The target is a type II toxin-antitoxin system VapC family toxin from Acidimicrobiia.

Target sequence: MLDAWPLVRFAMDEPVYVAVIGELFRGPDRVIVSSINLGEVHYKVARRKGSVSADRMWDDVCNRAQVEAPTLELTRAAARLALTSRIPWADAHAAATAIAHGGVLWSGDAHLTKPGPWKRLDLRKPGMPPRAGGTE

Starting minibinder: SKKEIKKRLKKFKKAVKTQAGFYGDALNEKANGNDDKATQIAIRVFKRALPALKKEYKRIKKELAAA

Modelled complex:
């Protein structure tokens, strides 16, 4: 499961995340992206590089990952997480999607790398240990 | 230009160091008994990403030497 944070950096050609996300896409693991977070990435890329670049990123992600629109049930789960974990709406959708699939949420966003009911991998801090399932 | 090649070289050198750190950290998680699915995926991804970055760093270094 990927949220907006690593996808924006992938789209901005940051070498570490281009390599990491590229190998994740090429590997045997199913990559899931919420359409809520993909929309956030589209907006951020369009602001920086224009709508054409954002559309190219959108198509690339759709071709290489499983993009999932939220169901009503998932949307309600995200609303509950936004309240109980005190995280923004888009982040709550990423967390709810990860929980629903039993997957690991790959993010460098502080809201999603803090303790919570989702499994997580912290991509924010170069040279810092990845955190599988929480802070140790 | 030589200046832009040097800028790219510095960027990729930092990226190689960062990726080596990610790979080492994932291996340490496994060694500490945290060999769950998340750690297994991280090890596999970072193991492949690291040589990809090293190859690019080496190519840029050769490009600078030839400039």
């Amino acid at each position: 499961m990927l949220d907006a944070w690593p996808l924006v950096r992938f789209a901005m050609d940051e070498p570490v995340y281009v390599a990491v996300i590229g190998e994740l896409f090429r590997g045997p693991d199913r990559v899931i992206v919420s359409s809520i977070n993909l929309g956030e990435v589209h907006y951020k890329v369009a602001r920086r590089k224009g709508s054409v670049s954002a559309d190219r990123m959108w198509d690339d992600v759709c071709n290489r990952a499983q993009v999932e629109a939220p169901t009503l049930e998932l949307t309600r789960a995200a609303a509950r997480l936004a309240l109980t974990s005190r995280i923004p709406w888009a982040d709550a959708h990423a967390a709810a999607t990860a929980i629903a699939h039993g997957g690991v949420l790959w993010s460098g966003d502080a809201h999603l790398t803090k303790p919570g009911p989702w499994k997580r991998l912290d991509l924010r801090k170069p040279g810092m240990p990845p955190r599988a399932g929480g802070t140790e | 230009s030589k200046k832009e090649i040097k800028k790219r070289l510095k960027k990729f050198k930092k990226a190689v160091k960062t990726q080596a750190g990610f790979y080492g950290d994932a291996l340490n998680e496994k060694a500490n008994g945290n060999d769950d699915k998340a750690t297994q995926i991280a090890i596999r991804v970072f193991k492949r990403a690291l040589p990809a970055l090293k190859k690019e760093y080496k190519r840029i270094k050769k490009e600078l030497a030839a400039a």

All structures and binding effects described here are computed predictions, not measurements.

## Variant 1

Binder helix 1 takes two swaps: F to Y at position 12, which rests on target P15, and Q to V at position 19, which grazes target V16 and V20. The pair is predicted to make a better binder. Y12 keeps its contact and V19 settles against target V16, plausibly suiting this nonpolar patch better than glutamine. Both swaps carry forward.

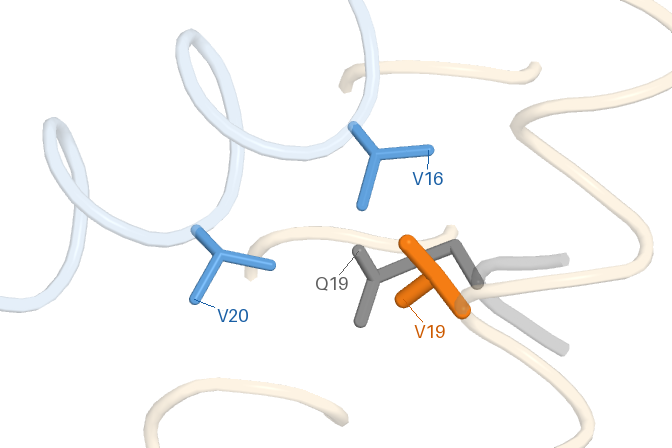
Q to V at position 19, with the old side chain gray, the new one orange, and target V16 and V20 blue. Throughout, dashed lines are the polar contacts of just the one model drawn; only those that persist from model to model count as bonds in the text.

## Variant 2

In helix 2, the swaps are F to Y at position 46, which contacts target V20, W106 and L121, and L to F at position 53, which contacts target P15 and A19. The predicted result is a large loss in affinity. No reliable bound arrangement emerges, so crowding is only a guess.

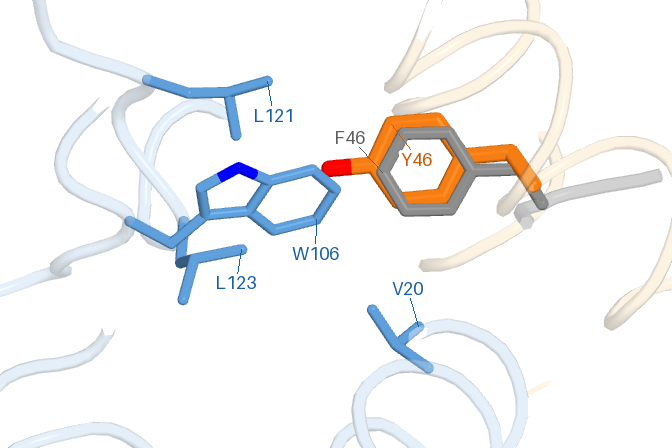
F to Y at position 46, with target V20, W106, L121 and L123.

## Variant 3

Y to R at position 12 and V to L at position 19 replace the residues on target P15 and V16. The modelled binder appears to bind less tightly. R12 still meets target P15, but L19 leaves target V16, suggesting that compact valine fits better.

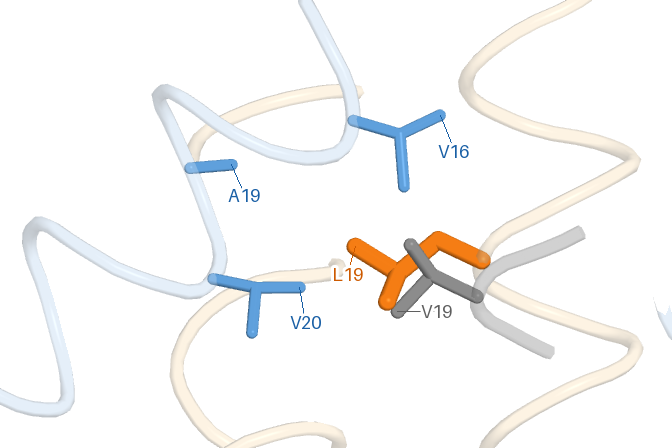
V to L at position 19, with target V16, A19 and V20.

## Variant 4

Y to F at position 12, against target P15, accompanies I to V at position 41, against target D29. Calculations indicate that the pair is roughly neutral toward complex formation, and it is not kept. Both contacts persist, and V41 also meets target W106. The tyrosine hydroxyl seems to matter little.

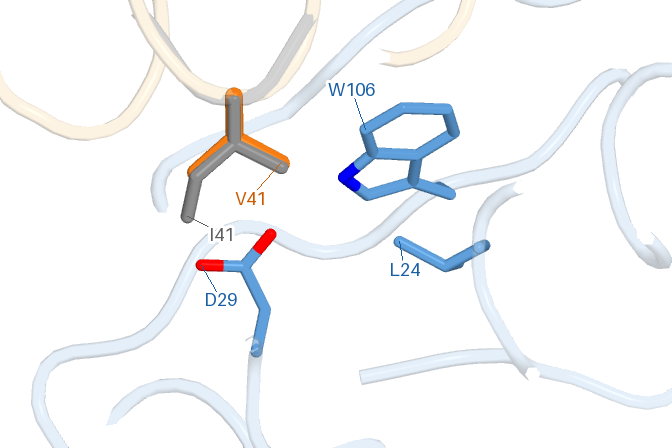
I to V at position 41, with target L24, D29 and W106.

## Variant 5

A to T at position 15 alters a residue lying on target P15 and V16. D to T at position 25 alters one that touches target P126 and hydrogen-bonds to the G127 backbone. Against the best design so far, the swaps are predicted to leave a far poorer binder. T25 loses the hydrogen bond and meets target P129 instead. T15 keeps its partners, but binder V19, A49 and L53 each lose packing, perhaps because threonine props the surfaces apart.

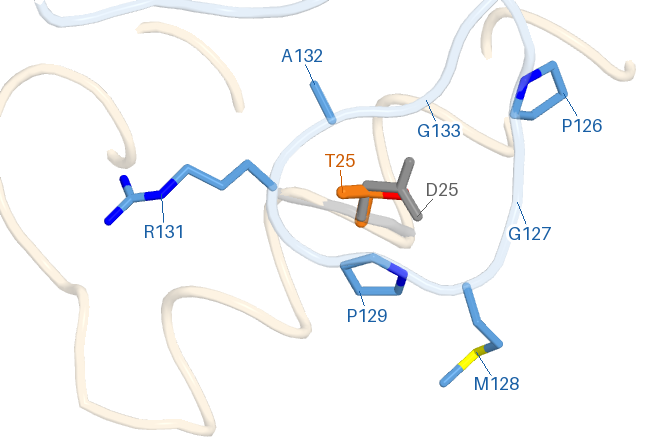
D to T at position 25, beside target P126, G127 and P129.

## Variant 6

This variant combines A to F at position 42, R to H at position 48 and L to W at position 53. The alanine skims target W106 and L121, the arginine forms a salt bridge with target E23, and the leucine covers target P15 and A19. A large loss in affinity is expected. The complex cannot be modelled with confidence, so contacts offer no explanation.

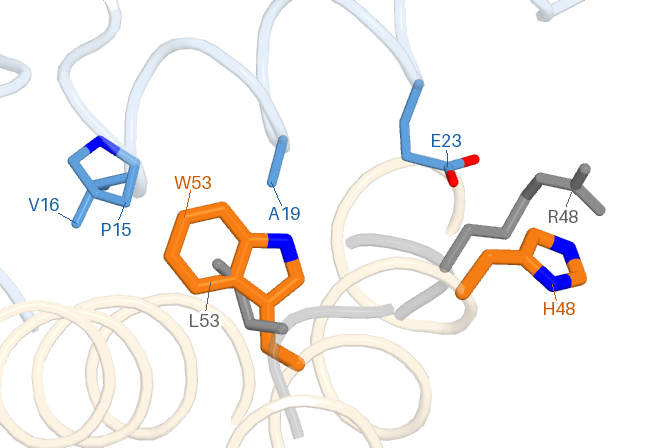
L to W at position 53 and R to H at position 48, with target P15, V16, A19 and E23.

## Variant 7

The swaps are T to I at position 18, on target V16; I to T at position 41, on target D29; and K to R at position 55, which has no lasting contact. In the prediction, the binder holds the target more tightly. I18 offers target V16 a more hydrophobic partner, while T41 adds a hydrogen bond to target D29. Either could explain the gain, and all three swaps carry forward.

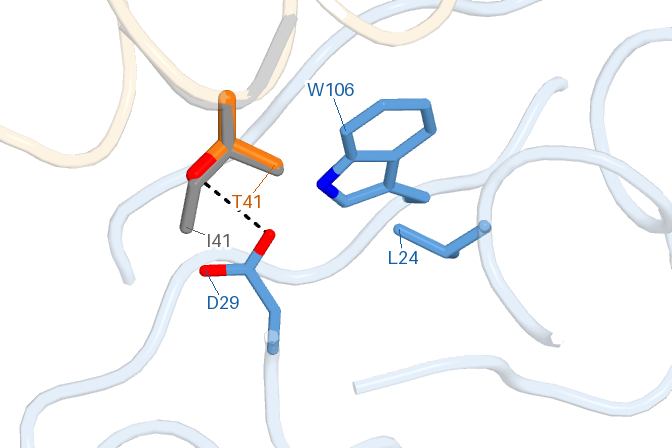
I to T at position 41, with target L24, D29 and W106.

## Variant 8

A to R at position 42, just within reach of target W106 and L121, comes with two swaps outside the interface: K to R at position 10 and K to M at position 61. Calculations indicate that the set disfavors complex formation. R42 lies against both target residues, but binder V19 and A38 lose target V16 and V104, respectively. Those losses may outweigh the added packing.

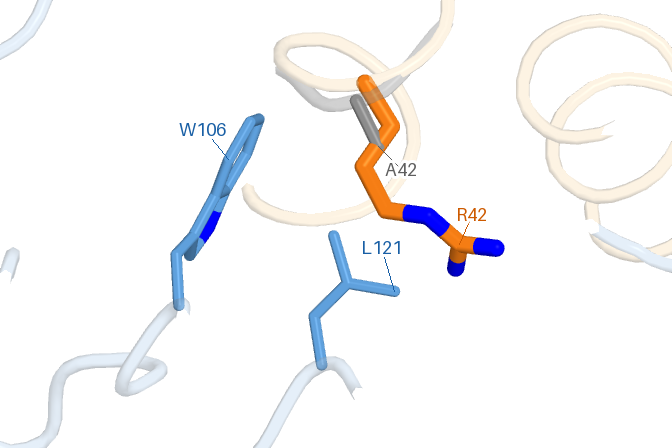
A to R at position 42, with target W106 and L121.

## Variant 9

Here A to L at position 42 joins F to M at position 46 and R to L at position 48. The alanine brushes target W106 and L121, the phenylalanine meets target V20 and W106, and the arginine meets target E23. The set is predicted to leave a poorer binder. L42 engages target L121 and L48 keeps target E23, but binder positions 45 and 46 both lose target W106, a likely cost.

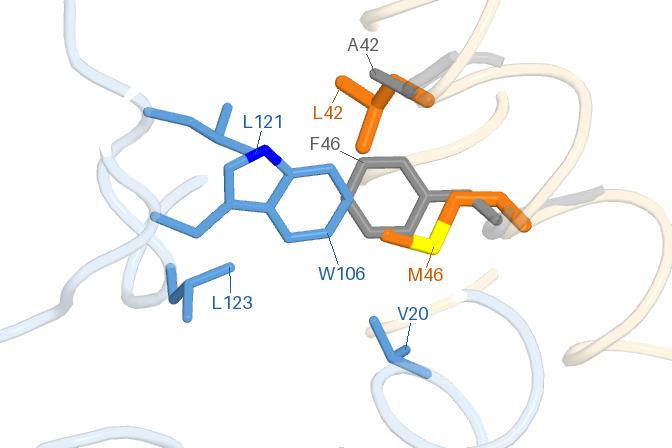
F to M at position 46 and A to L at position 42, with target V20, W106 and L121.

## Variant 10

A to R at position 42 returns at the fringe of target W106 and L121, now with K to E at position 6 and P to Q at position 51, both without stable target contacts. The computed outcome is a gain in affinity, and this becomes the best design so far.

R42 again lies against both target residues, and this time binder V19 keeps target V16. Since the same arginine appears in variant 8, the accompanying swaps evidently matter. Removing proline may steady helix 2, though no variant isolates that swap.

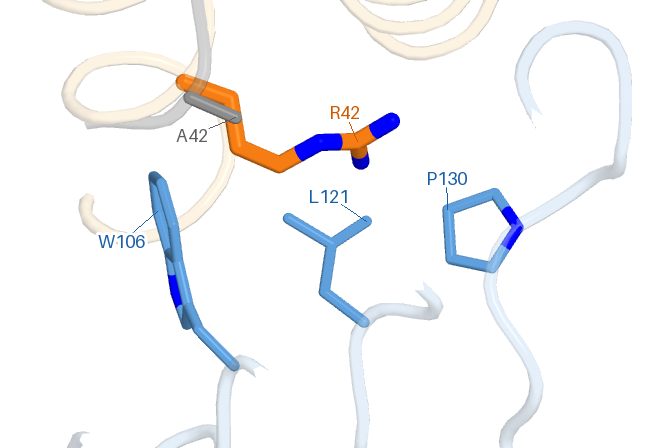
A to R at position 42, with target W106, L121 and P130.

## Variant 11

The swaps are F to W at position 22, on target L123, K125 and P126; R to E at position 44, which touches target P28 and salt-bridges to D29; and F to Y at position 46, on target V20, W106 and L121. The modelled binder appears to bind less tightly. W22 shifts toward target V16, Y17 and V20, Y46 keeps only target V20, and E44 disengages. Repulsion between that glutamate and target D29 probably contributes.

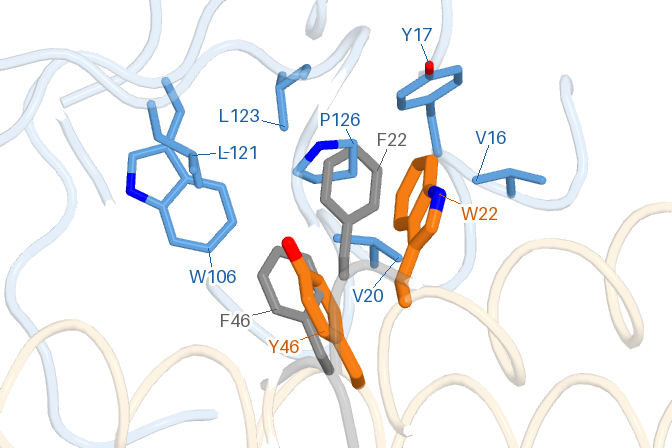
F to W at position 22 and F to Y at position 46, with target V16, V20, W106 and P126.

## Variant 12

F to H at position 22 changes the ring against target L123, K125 and P126. A to W at position 49 and L to S at position 53 change the residues covering target P15, A19 and V20. Calculations indicate that the set strongly disfavors complex formation. No dependable complex emerges, but tryptophan may simply be too big for an alanine's space.

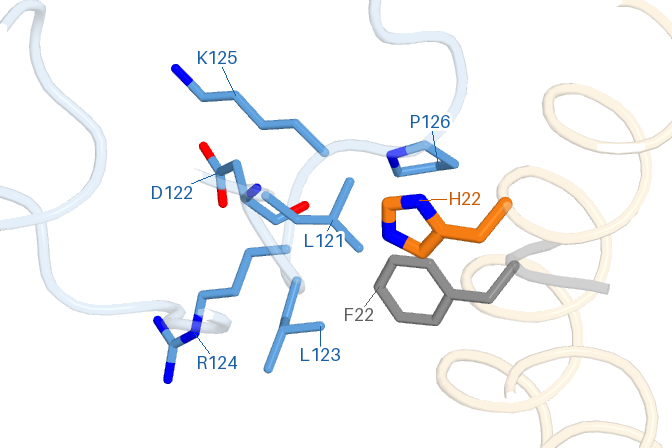
F to H at position 22, with target L123, K125 and P126.

## Variant 13

R to Y at position 44 replaces the salt-bridge partner of target D29, and V to H at position 45 replaces the residue amid target V20, L24 and W106. Against the best design so far, this is predicted to be a much poorer binder. Y44 keeps only target P28. H45 hydrogen-bonds to target D29 and the E23 backbone but leaves V20 and W106, while binder T41 loses its bond. The new polar contacts apparently cannot repay these losses.

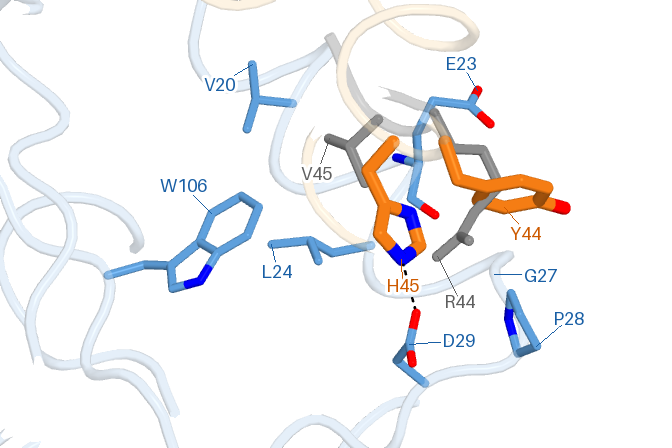
V to H at position 45 and R to Y at position 44, with target E23, L24, D29 and W106.

## Variant 14

E to Q at position 29, which lacks a regular partner, accompanies R to N at position 42, on target W106 and L121. The prediction is a loss in affinity. Q29 only grazes target P129. N42 scarcely reaches the arginine's partners, and binder F46 loses them too, suggesting that arginine's long chain supports this cluster.

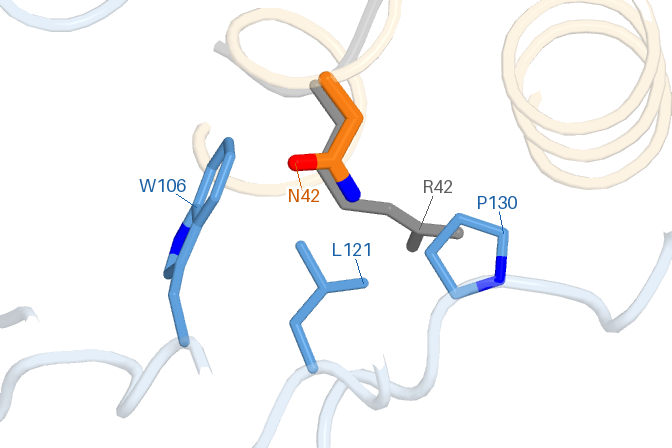
R to N at position 42, with target W106, L121 and P130.

## Variant 15

Y to L at position 12, on target P15, joins T to N at position 41 and R to Y at position 44, both polar partners of target D29. With these swaps, the binder is expected to bind less tightly. L12 and N41 make only glancing contact, and Y44 rests on target G27 and P28. Giving up the bonds to target D29 is a likely cause.

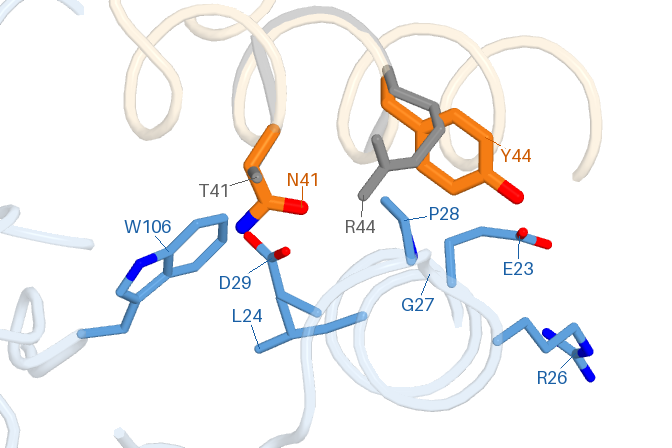
T to N at position 41 and R to Y at position 44, with target G27, P28 and D29.

## Variant 16

The swaps are Y to H at position 12, on target P15; G to K at position 21, near target P126 and G127; and L to S at position 53, on target P15 and A19. Calculations indicate that they disfavor complex formation. H12 keeps its contact, K21 finds no stable partner, and S53 hardly reaches target A19. Serine is probably too small and polar for this patch.

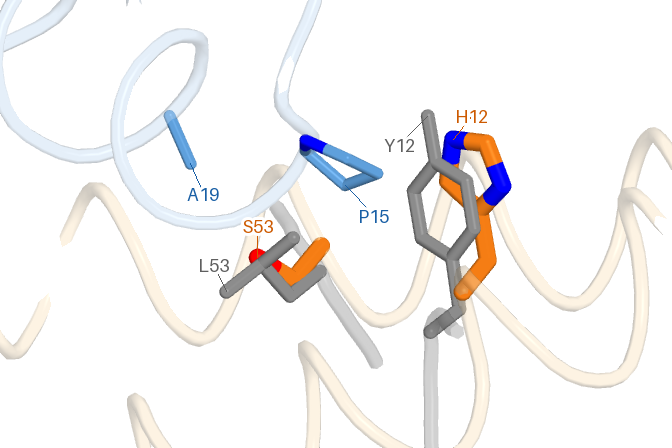
L to S at position 53 and Y to H at position 12, with target P15 and A19.

## Variant 17

E to R at position 29, which has no lasting contact, accompanies F to H at position 46, on target V20, W106 and L121. The pair is predicted to leave binding about unchanged and is not kept. R29 hydrogen-bonds to the backbone of target E136, while H46 retains target V20 and W106 but loses L121. The effects may cancel, or both may be small.

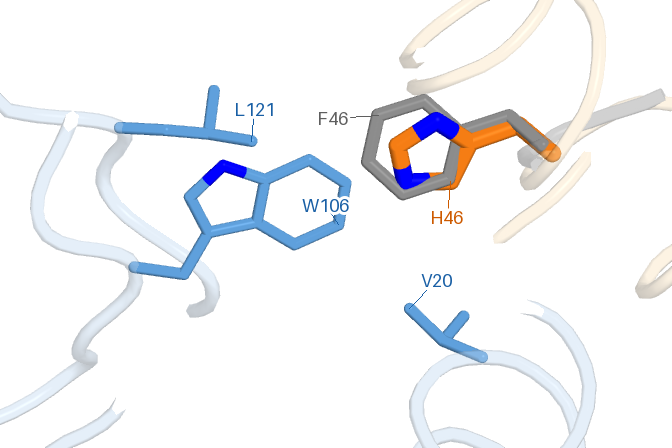
F to H at position 46, with target V20, W106 and L121.

## Variant 18

K to M at position 11, which brushes target P15, comes with E to L at position 29, which has no settled partner. The computed reading is no real difference, so neither carries forward. M11 leans on target P15 and L29 stays free. Extra packing at this edge seems to add little.

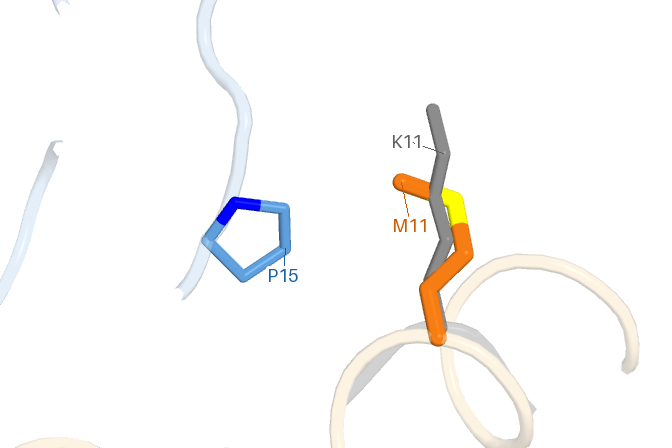
K to M at position 11, with target P15.

## Variant 19

The swaps are A to Q at position 15, on target P15 and V16; F to A at position 22, on target L123, K125 and P126; and L to Y at position 53, on target P15 and A19. The modelled binder appears to bind far less tightly. It shifts position, and although Y53 hydrogen-bonds to the target backbone, binder I18 and V19 lose target V16. A22 keeps only target P126. Added bulk at one end and a missing ring at the other may unseat it.

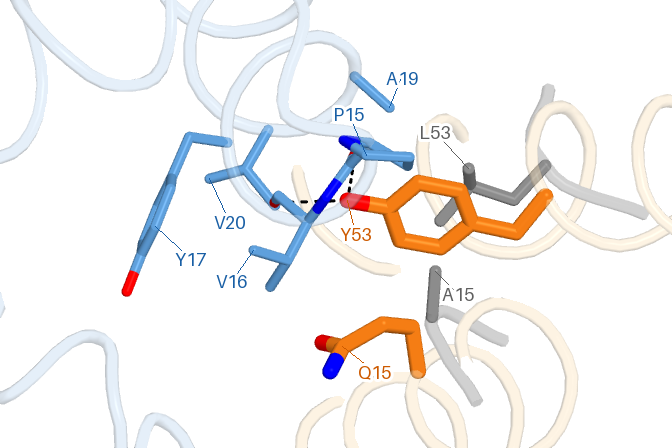
L to Y at position 53 and A to Q at position 15, with target P15, V16 and A19.

## What the predictions favor

The overall best is variant 10, which also carries the swaps from variants 1 and 7. It is predicted to bind far better than the starting design, with a confidently modelled interface.

Final sequence: SKKEIEKRLKKYKKAVKIVAGFYGDALNEKANGNDDKATQTRIRVFKRALQALKREYKRIKKELAAA

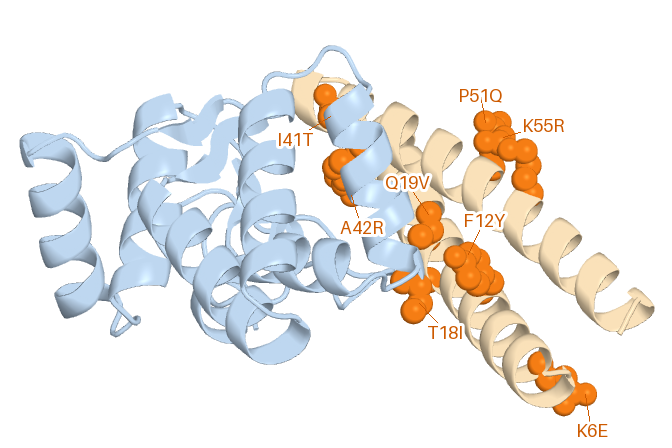
The final complex, with the target pale blue, the binder pale orange, and side chains that differ from the start as orange spheres.

The predictions favor closely fitted, largely nonpolar packing over target P15, V16, A19 and V20. The binder supplies an aromatic ring at position 12, isoleucine at 18, valine at 19, leucine at 53 and small alanines at 15 and 49. Around target W106 and L121, they favor binder V45, a ring at 46 and, in the right background, arginine at 42. Binder F22 covers the target loop from L123 to P126.

Polar residues are favored where they have partners: binder T41 and R44 with target D29, and binder D25 with the backbone of target G127.

Because swaps come in groups, these preferences are inferences. The predictions argue against enlarging binder positions 15, 49 or 53, putting serine at 53, histidine at 45 or tyrosine at 46, replacing F22, and giving up the positive charge at 44.